The target is a DUF6998 domain-containing protein from Alphaproteobacteria.

Target sequence: MIILPDPIKALYAAHIAMCKHFAHTGLTFTLDGKLVGDIGEAVVAEAFGITLCRQRTPGVDGHAVDGRSVQIKATGLAKAGPAFTPGEGIADHLIFVRIDFAAGNATVLYNGPEAPVRRLLPAIWSGTKVVRLAQVLITDATVSNERRLLRVR

Starting binder: SLKEQEWNYRAQKGRAALEDDGDDEEFDGEGATENDAYQFYKEREEAAKNLSPEQRAEREAKRQVRVAELKKQAEAVLREDGVPEQFIAKFFSQ

Predicted structure:
Amino acid sequence: MIILPDPIKALYAAHIAMCKHFAHTGLTFTLDGKLVGDIGEAVVAEAFGITLCRQRTPGVDGHAVDGRSVQIKATGLAKAGPAFTPGEGIADHLIFVRIDFAAGNATVLYNGPEAPVRRLLPAIWSGTKVVRLAQVLITDATVSNERRLLRVR
Amino acid sequence: SLKEQEWNYRAQKGRAALEDDGDDEEFDGEGATENDAYQFYKEREEAAKNLSPEQRAEREAKRQVRVAELKKQAEAVLREDGVPEQFIAKFFSQ
């Protein structure tokens, strides 16, 4: 479990205040999309010592200390797995986290080689596909500890 | 041994994964974006709050079929990794 840094907790507090202020509109102001993905990359990179790429190759977000390429996937949803699009390369390693803004933490749901997760997708597809959460969790259980990235923080 | 401690830990994770109530519905949107996938699962999470007992049972039955398939796949991976059969049985014991 990764504790969210104070700036992210402050962001969530402000988000809640905004939702309360505009509650009469019926709008939800969902924390989602690129912001959640970037937060996931940032907190995972800090926790595991990953150097994020400045110029992104699809499917690779950074590199671990030992040189493994890493893809980082994040969700703010309780029951969803990671999303992939066609044409993404396969990194050596995948970390998938679930961010719980209210609790102030991120839970690592997958920490292992990416290929076993990518094999759960069809050989050819279009658009976005989501690997089911149960598939990811079972696949994570098959990962030996020697293959996992170690926390640095 | 350290390997046995690791295999027991992985077995505990495997059992927890089978008990997780994650959404089993596949998102299959031709040309769809990640935001479309997010909205699909978000809407399903909200709708799940109002499922009838019969709808919950139907979802659980479909989930169990999928979980059985995933179990077989995971067992094959563990065998390829050299995990002893007695620890593979622990991953998914009933």

All structures and effects described here were computed, not measured by experiment.

## Round 1: position 81

Changing the binder's aspartate 81 to methionine was predicted to impair binding. Asp81, in helix 3, had made no consistent contact with the target, and the variant could not be placed reliably, so the contacts offered no explanation. The starting binder remained the parent sequence.

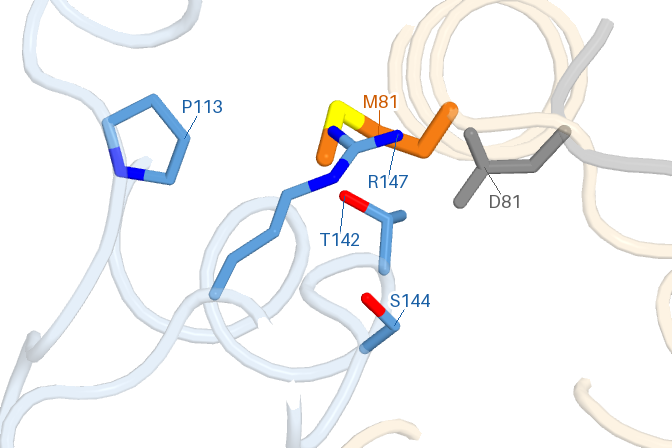
Aspartate 81 to methionine, overlaid on the earlier pose near target Thr142 and Arg147, with the old side chain gray, the new one orange and target residues blue, as in all close-ups. These views use one predicted model apiece and draw its polar contacts as dashes; the text counts only contacts that most of the models share.

## Round 2: positions 6, 10 and 14

In the variant with glutamate 6 to leucine, arginine 10 to valine and glycine 14 to tyrosine, all in helix 1, the predicted hold on the target was much weaker. Glu6 had hydrogen-bonded to the target's backbone at Asn145, and Arg10 at Ala141 and Thr142, while Gly14 had only grazed Ala141. Leucine and valine side chains cannot form such bonds, and tyrosine may have been too bulky, but without a reliable pose the causes could not be separated.

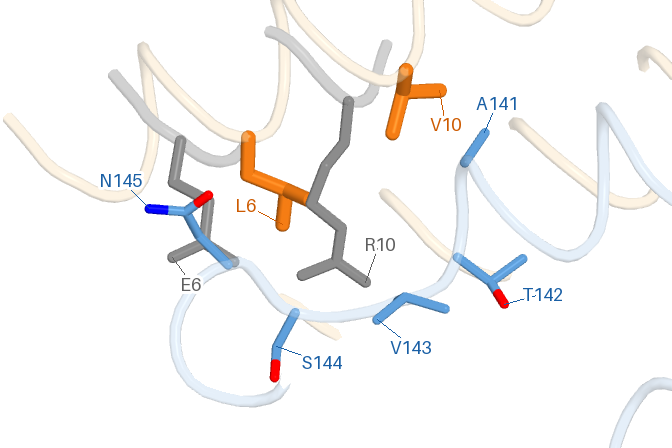
Arginine 10 to valine and glutamate 6 to leucine beside target residues Ala141 to Asn145.

## Round 3: positions 21, 41 and 78

With aspartate 21 to threonine, tyrosine 41 to methionine and leucine 78 to alanine, predicted binding deteriorated sharply. The binder's Tyr41, in helix 2, had rested against target Ala80 and Val130. Leu78 had met target Thr142, and Asp21 had brushed Lys79. Losing nonpolar surface at separate patches was a plausible cause, though again no dependable pose emerged.

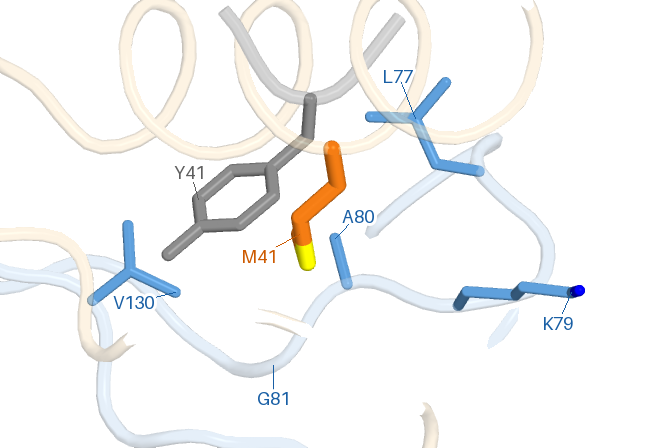
Tyrosine 41 to methionine, overlaid on the earlier pose near target Lys79, Ala80 and Val130.

## Round 4: position 35

Modeling suggested that, upon changing asparagine 35 to aspartate, the binder gained a great deal of affinity. This helix 2 residue lay at the fringe of the interface, grazing target Asp32 before and Gly33 afterward, so its own contacts did not explain the gain.

Elsewhere, binder Glu45 settled against target Lys79, and binder Gln73 reached Leu120 and the backbone of Gln135, while Glu26 lost its salt bridge to target Arg132. The new charge may have shifted how the binder sat. This variant became the parent sequence.

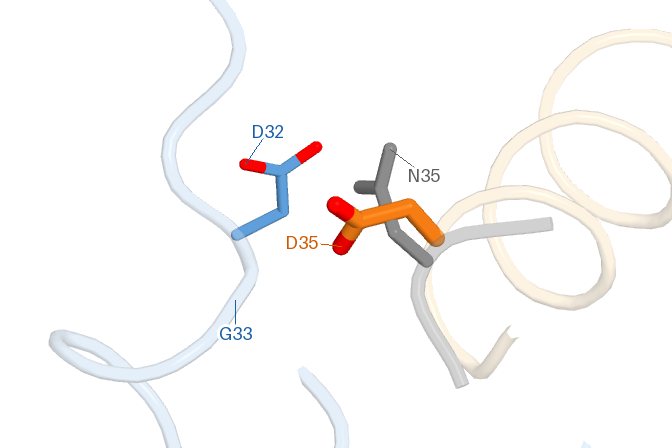
Asparagine 35 to aspartate beside target Asp32 and Gly33.

## Round 5: positions 3, 6 and 75

When lysine 3 to glutamate, glutamate 6 to leucine and glutamate 75 to lysine were introduced, the predicted verdict was severe impairment. Leu6 still touched target Asn145 but lacked the hydrogen bond to its backbone, and binder Glu45 let go of target Lys79. Positions 3 and 75 had no lasting target contacts before or after. The missing bond may have mattered, but so might those charge reversals.

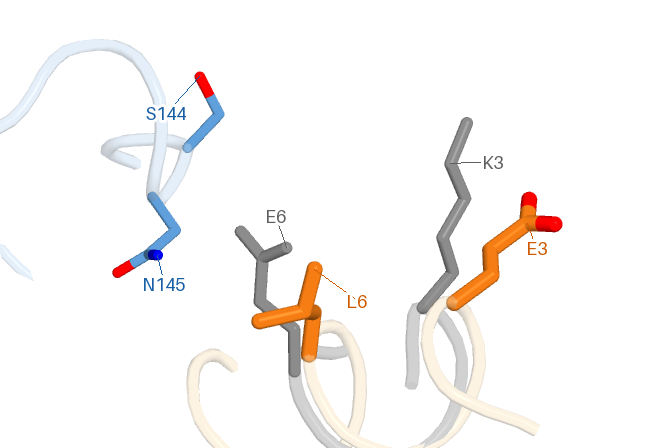
Glutamate 6 to leucine and lysine 3 to glutamate, with target Ser144 and Asn145.

## Round 6: positions 14, 23 and 81

In the variant with glycine 14 to leucine, aspartate 23 to proline and aspartate 81 to methionine, the modeled hold was stronger. Leu14 lay against target Ile138 and Ala141, which glycine had hardly reached. Leucine suits such a nonpolar patch and also favors a helix more than glycine does.

In the loop, Pro23 traded a backbone hydrogen bond with target Lys79 for one with Arg132, and binder Asp20 gained a salt bridge to that arginine. Met81 gave up the salt bridge that Asp81 had by then formed with target Arg147. It had been unfavorable alone in round 1 and may have been a passenger, but no substitution was isolated here. All three entered the parent sequence.

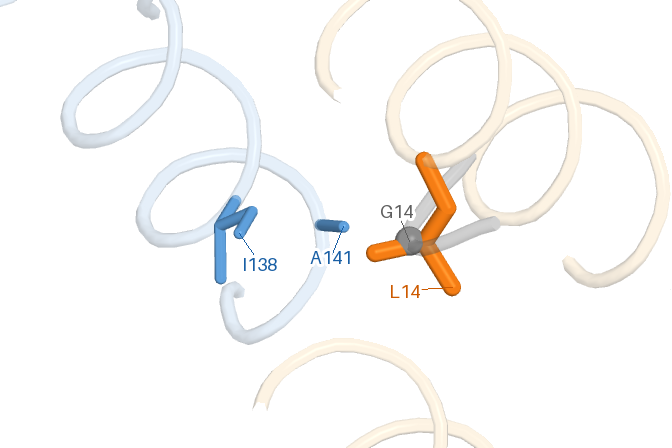
Glycine 14 to leucine beside target Ile138 and Ala141.

## Round 7: position 13

With lysine 13 to tyrosine, predicted binding fell far below that of the parent sequence. From helix 1, Lys13 had formed a salt bridge with target Asp140 and hydrogen bonds to the backbone of Val108 and Leu109. Tyrosine leaned against Leu137 and Asp140 but made none of those polar links. The site apparently called for a flexible, positively charged side chain able to reach both the acid and the backbone oxygens.

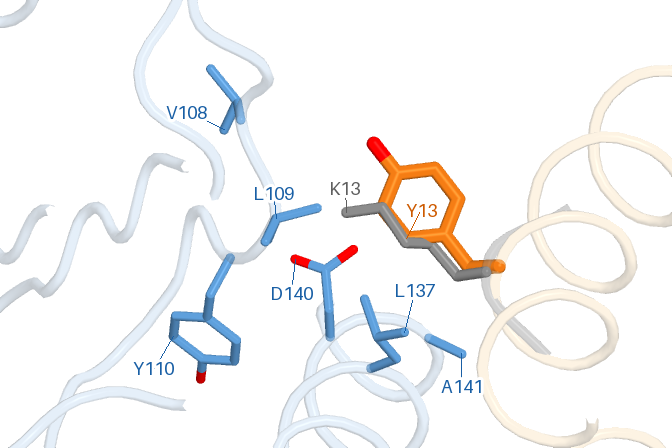
Lysine 13 to tyrosine among target Val108, Leu109, Leu137 and Asp140.

## Round 8: positions 20, 41 and 45

Modeling indicated that, with aspartate 20 to glutamine, tyrosine 41 to phenylalanine and glutamate 45 to serine, the binder lost much of its affinity. Neutral Gln20 lacked the salt bridge to target Arg132 and lay against Leu133 and Leu137 instead. Phe41 kept target Val130 but lost Ala80. Ser45, in helix 2, seemed too short to reach the target's Leu77 to Lys79 loop as glutamate had. Any of these losses could have contributed.

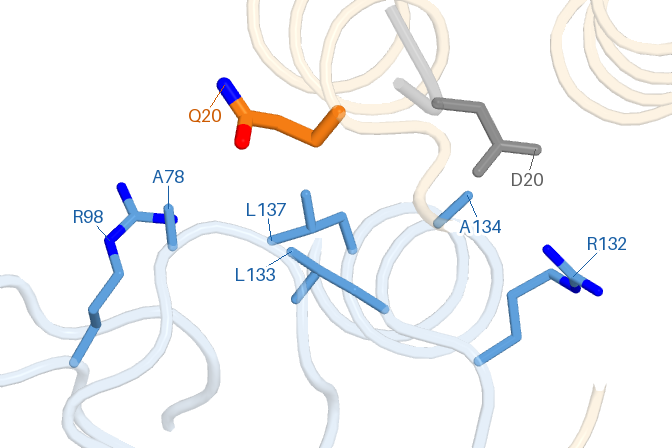
Aspartate 20 to glutamine near target Arg132, Leu133, Ala134 and Leu137.

## Round 9: position 45

When glutamate 45 to phenylalanine was introduced alone, the predicted verdict was essentially no change. The ring stayed against target Leu77 and Lys79, though glutamate's hydrogen bonds to the backbone of Ala78 and Lys79 disappeared. Either those bonds were worth little or the ring's nonpolar surface made up for them. The parent sequence kept Glu45.

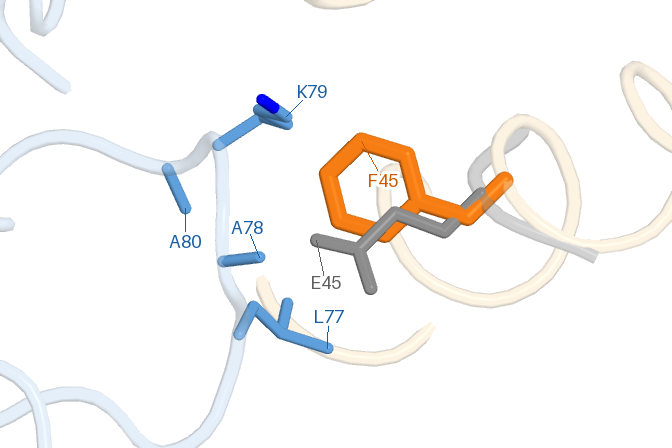
Glutamate 45 to phenylalanine beside target residues Leu77 to Ala80.

## Round 10: positions 45, 66 and 70

In the variant with glutamate 45 to glutamine, arginine 66 to glutamate and leucine 70 to phenylalanine, the computed hold was far weaker. In helix 3, Glu66 replaced a like-charge pairing with a salt bridge to target Arg132, and Phe70 kept leucine's contacts with Ala134 and Ile138. However, Gln45 only skimmed target Lys79, and binder Tyr38 and Tyr41 lost target Thr30 and Ala80, respectively. A looser helix 2 may have outweighed the attractive new charge pair.

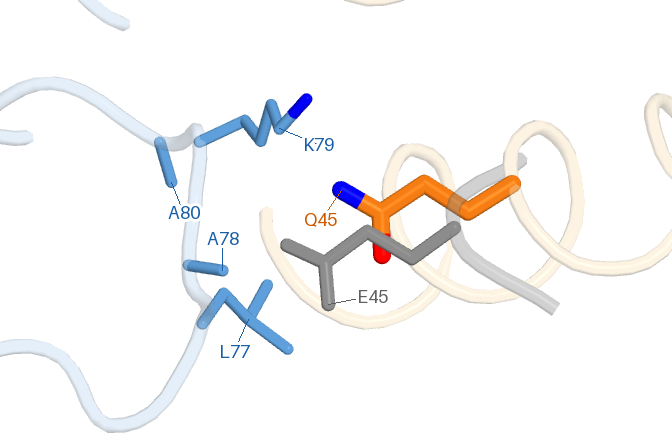
Glutamate 45 to glutamine beside target Leu77, Ala78, Lys79 and Ala80.

## Round 11: positions 6, 28 and 45

With glutamate 6 to methionine, aspartate 28 to arginine and glutamate 45 to leucine, modeled binding deteriorated greatly. Met6 lost the hydrogen bond to target Asn145, and Leu45 retained only Lys79. Reversing the charge at loop position 28 removed a salt bridge to target Lys129, and the backbone hydrogen bonds from binder Ala32 and Glu34 to target Thr128 also suffered. With several sites disturbed, no single substitution could be blamed.

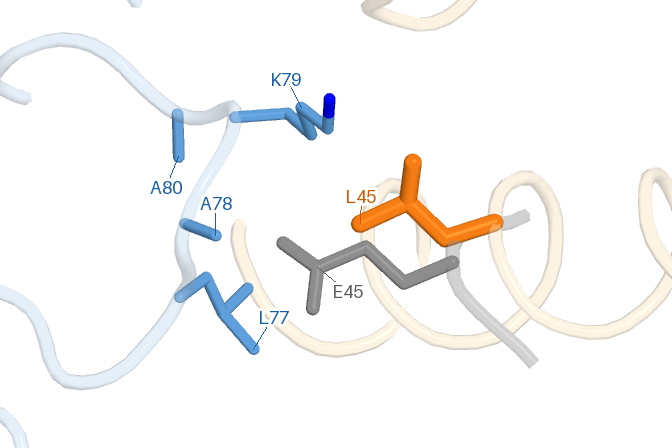
Glutamate 45 to leucine against the target loop from Leu77 to Ala80.

## Round 12: positions 9, 27 and 70

Modeling suggested that, upon changing tyrosine 9 to phenylalanine, phenylalanine 27 to histidine and leucine 70 to phenylalanine, the binder lost affinity. Without its hydroxyl, Phe9 in helix 1 could not hydrogen-bond to target Asp140. His27 left target Thr128, and the same binder loop lost its links from Asp28 to Lys129 and from Ala32 to Thr128. Phe70 spread onto target Arg132 and Gln135, but the extra contact apparently did not compensate.

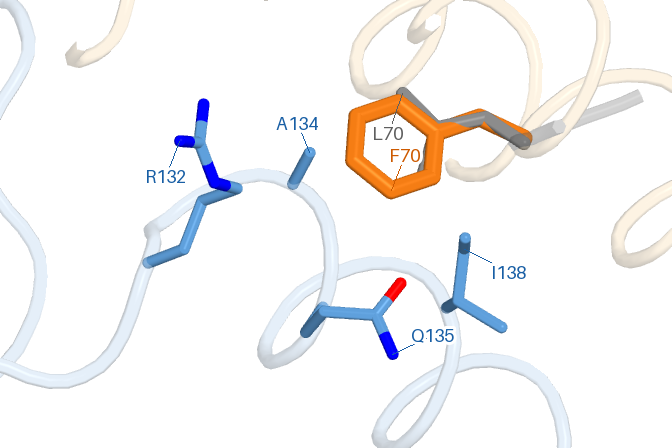
Leucine 70 to phenylalanine among target Arg132, Ala134, Gln135 and Ile138.

## Round 13: position 41

When tyrosine 41 to arginine was introduced, the prediction was a large impairment. Arg41 turned toward target Lys79 and hydrogen-bonded to its backbone, abandoning Ala80 and Val130. Backbone hydrogen bonds from binder Ala32 and Glu34 to target Thr128 were lost too. Tyrosine's fit on that nonpolar patch probably helped seat helix 2, although round 8 suggested that a ring alone might not suffice.

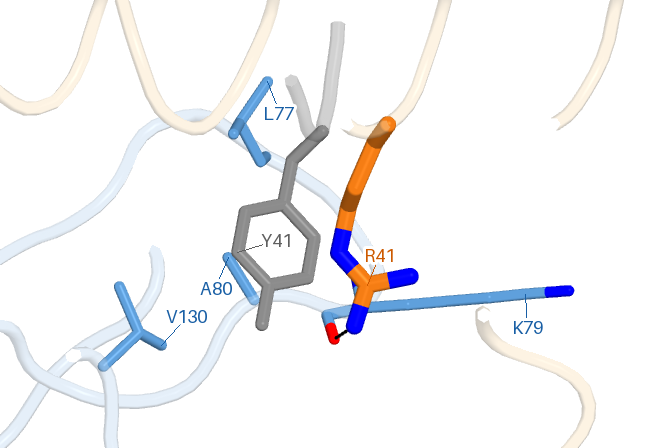
Tyrosine 41 to arginine near target Lys79, Ala80 and Val130.

## Round 14: position 10

In the arginine 10 to glutamate variant, the predicted hold was much weaker. Arg10 had lain along target Ala141 and donated a hydrogen bond to its backbone, whereas Glu10 scarcely reached it. Carbonyl oxygens at the end of a helix suit a positive donor, which likely explained why a shorter, negative side chain fared poorly. Farther away, binder Glu45 also lost its bonds to the target backbone.

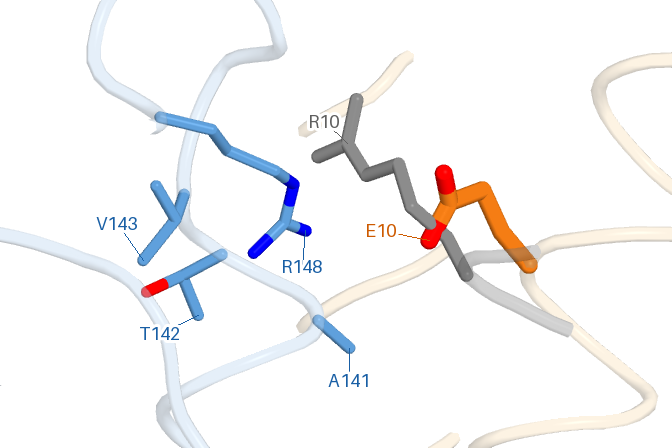
Arginine 10 to glutamate near target Ala141, Thr142, Val143 and Arg148.

## Round 15: positions 21, 27 and 30

With the loop substitutions aspartate 21 to lysine, phenylalanine 27 to tryptophan and glutamate 30 to aspartate, predicted binding persisted about unchanged. Lys21 still touched target Lys79 without the former salt bridge, Asp30 lost a faint contact with Ser126, and binder Asp28 released target Lys129. In return, Trp27 hydrogen-bonded to the backbone of target Thr128, and binder Tyr38 to that of Gly81. Gains and losses seemed to cancel, and the parent sequence stayed as it was.

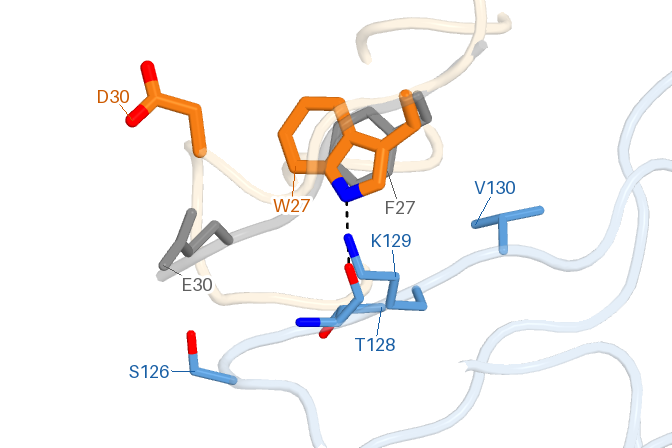
Phenylalanine 27 to tryptophan and glutamate 30 to aspartate near target Ser126, Thr128 and Lys129.

## The final design and what the target wants

The best design came from round 6 and carried Leu14, Pro23, Asp35 and Met81. It had a confidently modeled interface and was predicted to bind far better than the starting binder.

Final binder: SLKEQEWNYRAQKLRAALEDDGPDEEFDGEGATEDDAYQFYKEREEAAKNLSPEQRAEREAKRQVRVAELKKQAEAVLREMGVPEQFIAKFFSQ

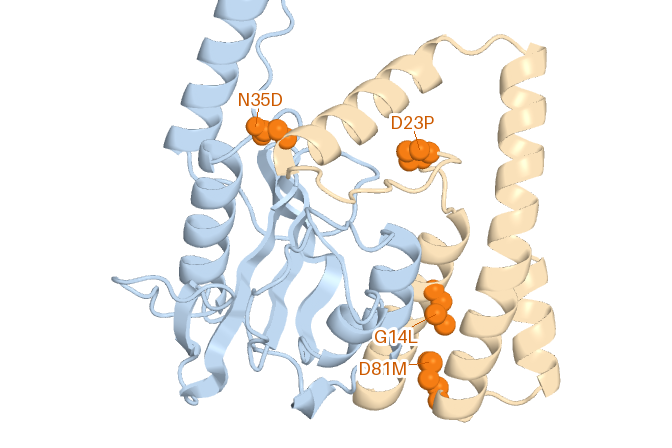
The final complex, with the target pale blue, the binder pale orange and the side chains that differ from the start as orange spheres.

The clearest preferences in the predictions were for binder Lys13 at target Asp140 and the Val108 and Leu109 backbone, Arg10 at the Ala141 backbone, and Tyr41 over Ala80 and Val130. Aspartate was strongly favored over asparagine at position 35, for reasons that remained unclear.

With less certainty, since the evidence came from combined substitutions, the predictions favored leucine at binder position 14 against target Ile138 and Ala141, hydrogen-bonding side chains at 6 and 9, and an acid at 20 facing target Arg132. Position 45 accepted glutamate or phenylalanine, both of which covered target Leu77 and Lys79, and the salt bridges from binder positions 21 and 28 appeared replaceable.

The predictions argued against removing the positive charge at binder position 10 or 13, placing one at 41, or loosening the loop's backbone bonds to target Thr128. A new salt bridge or a larger side chain was no gain in itself when existing contacts gave way.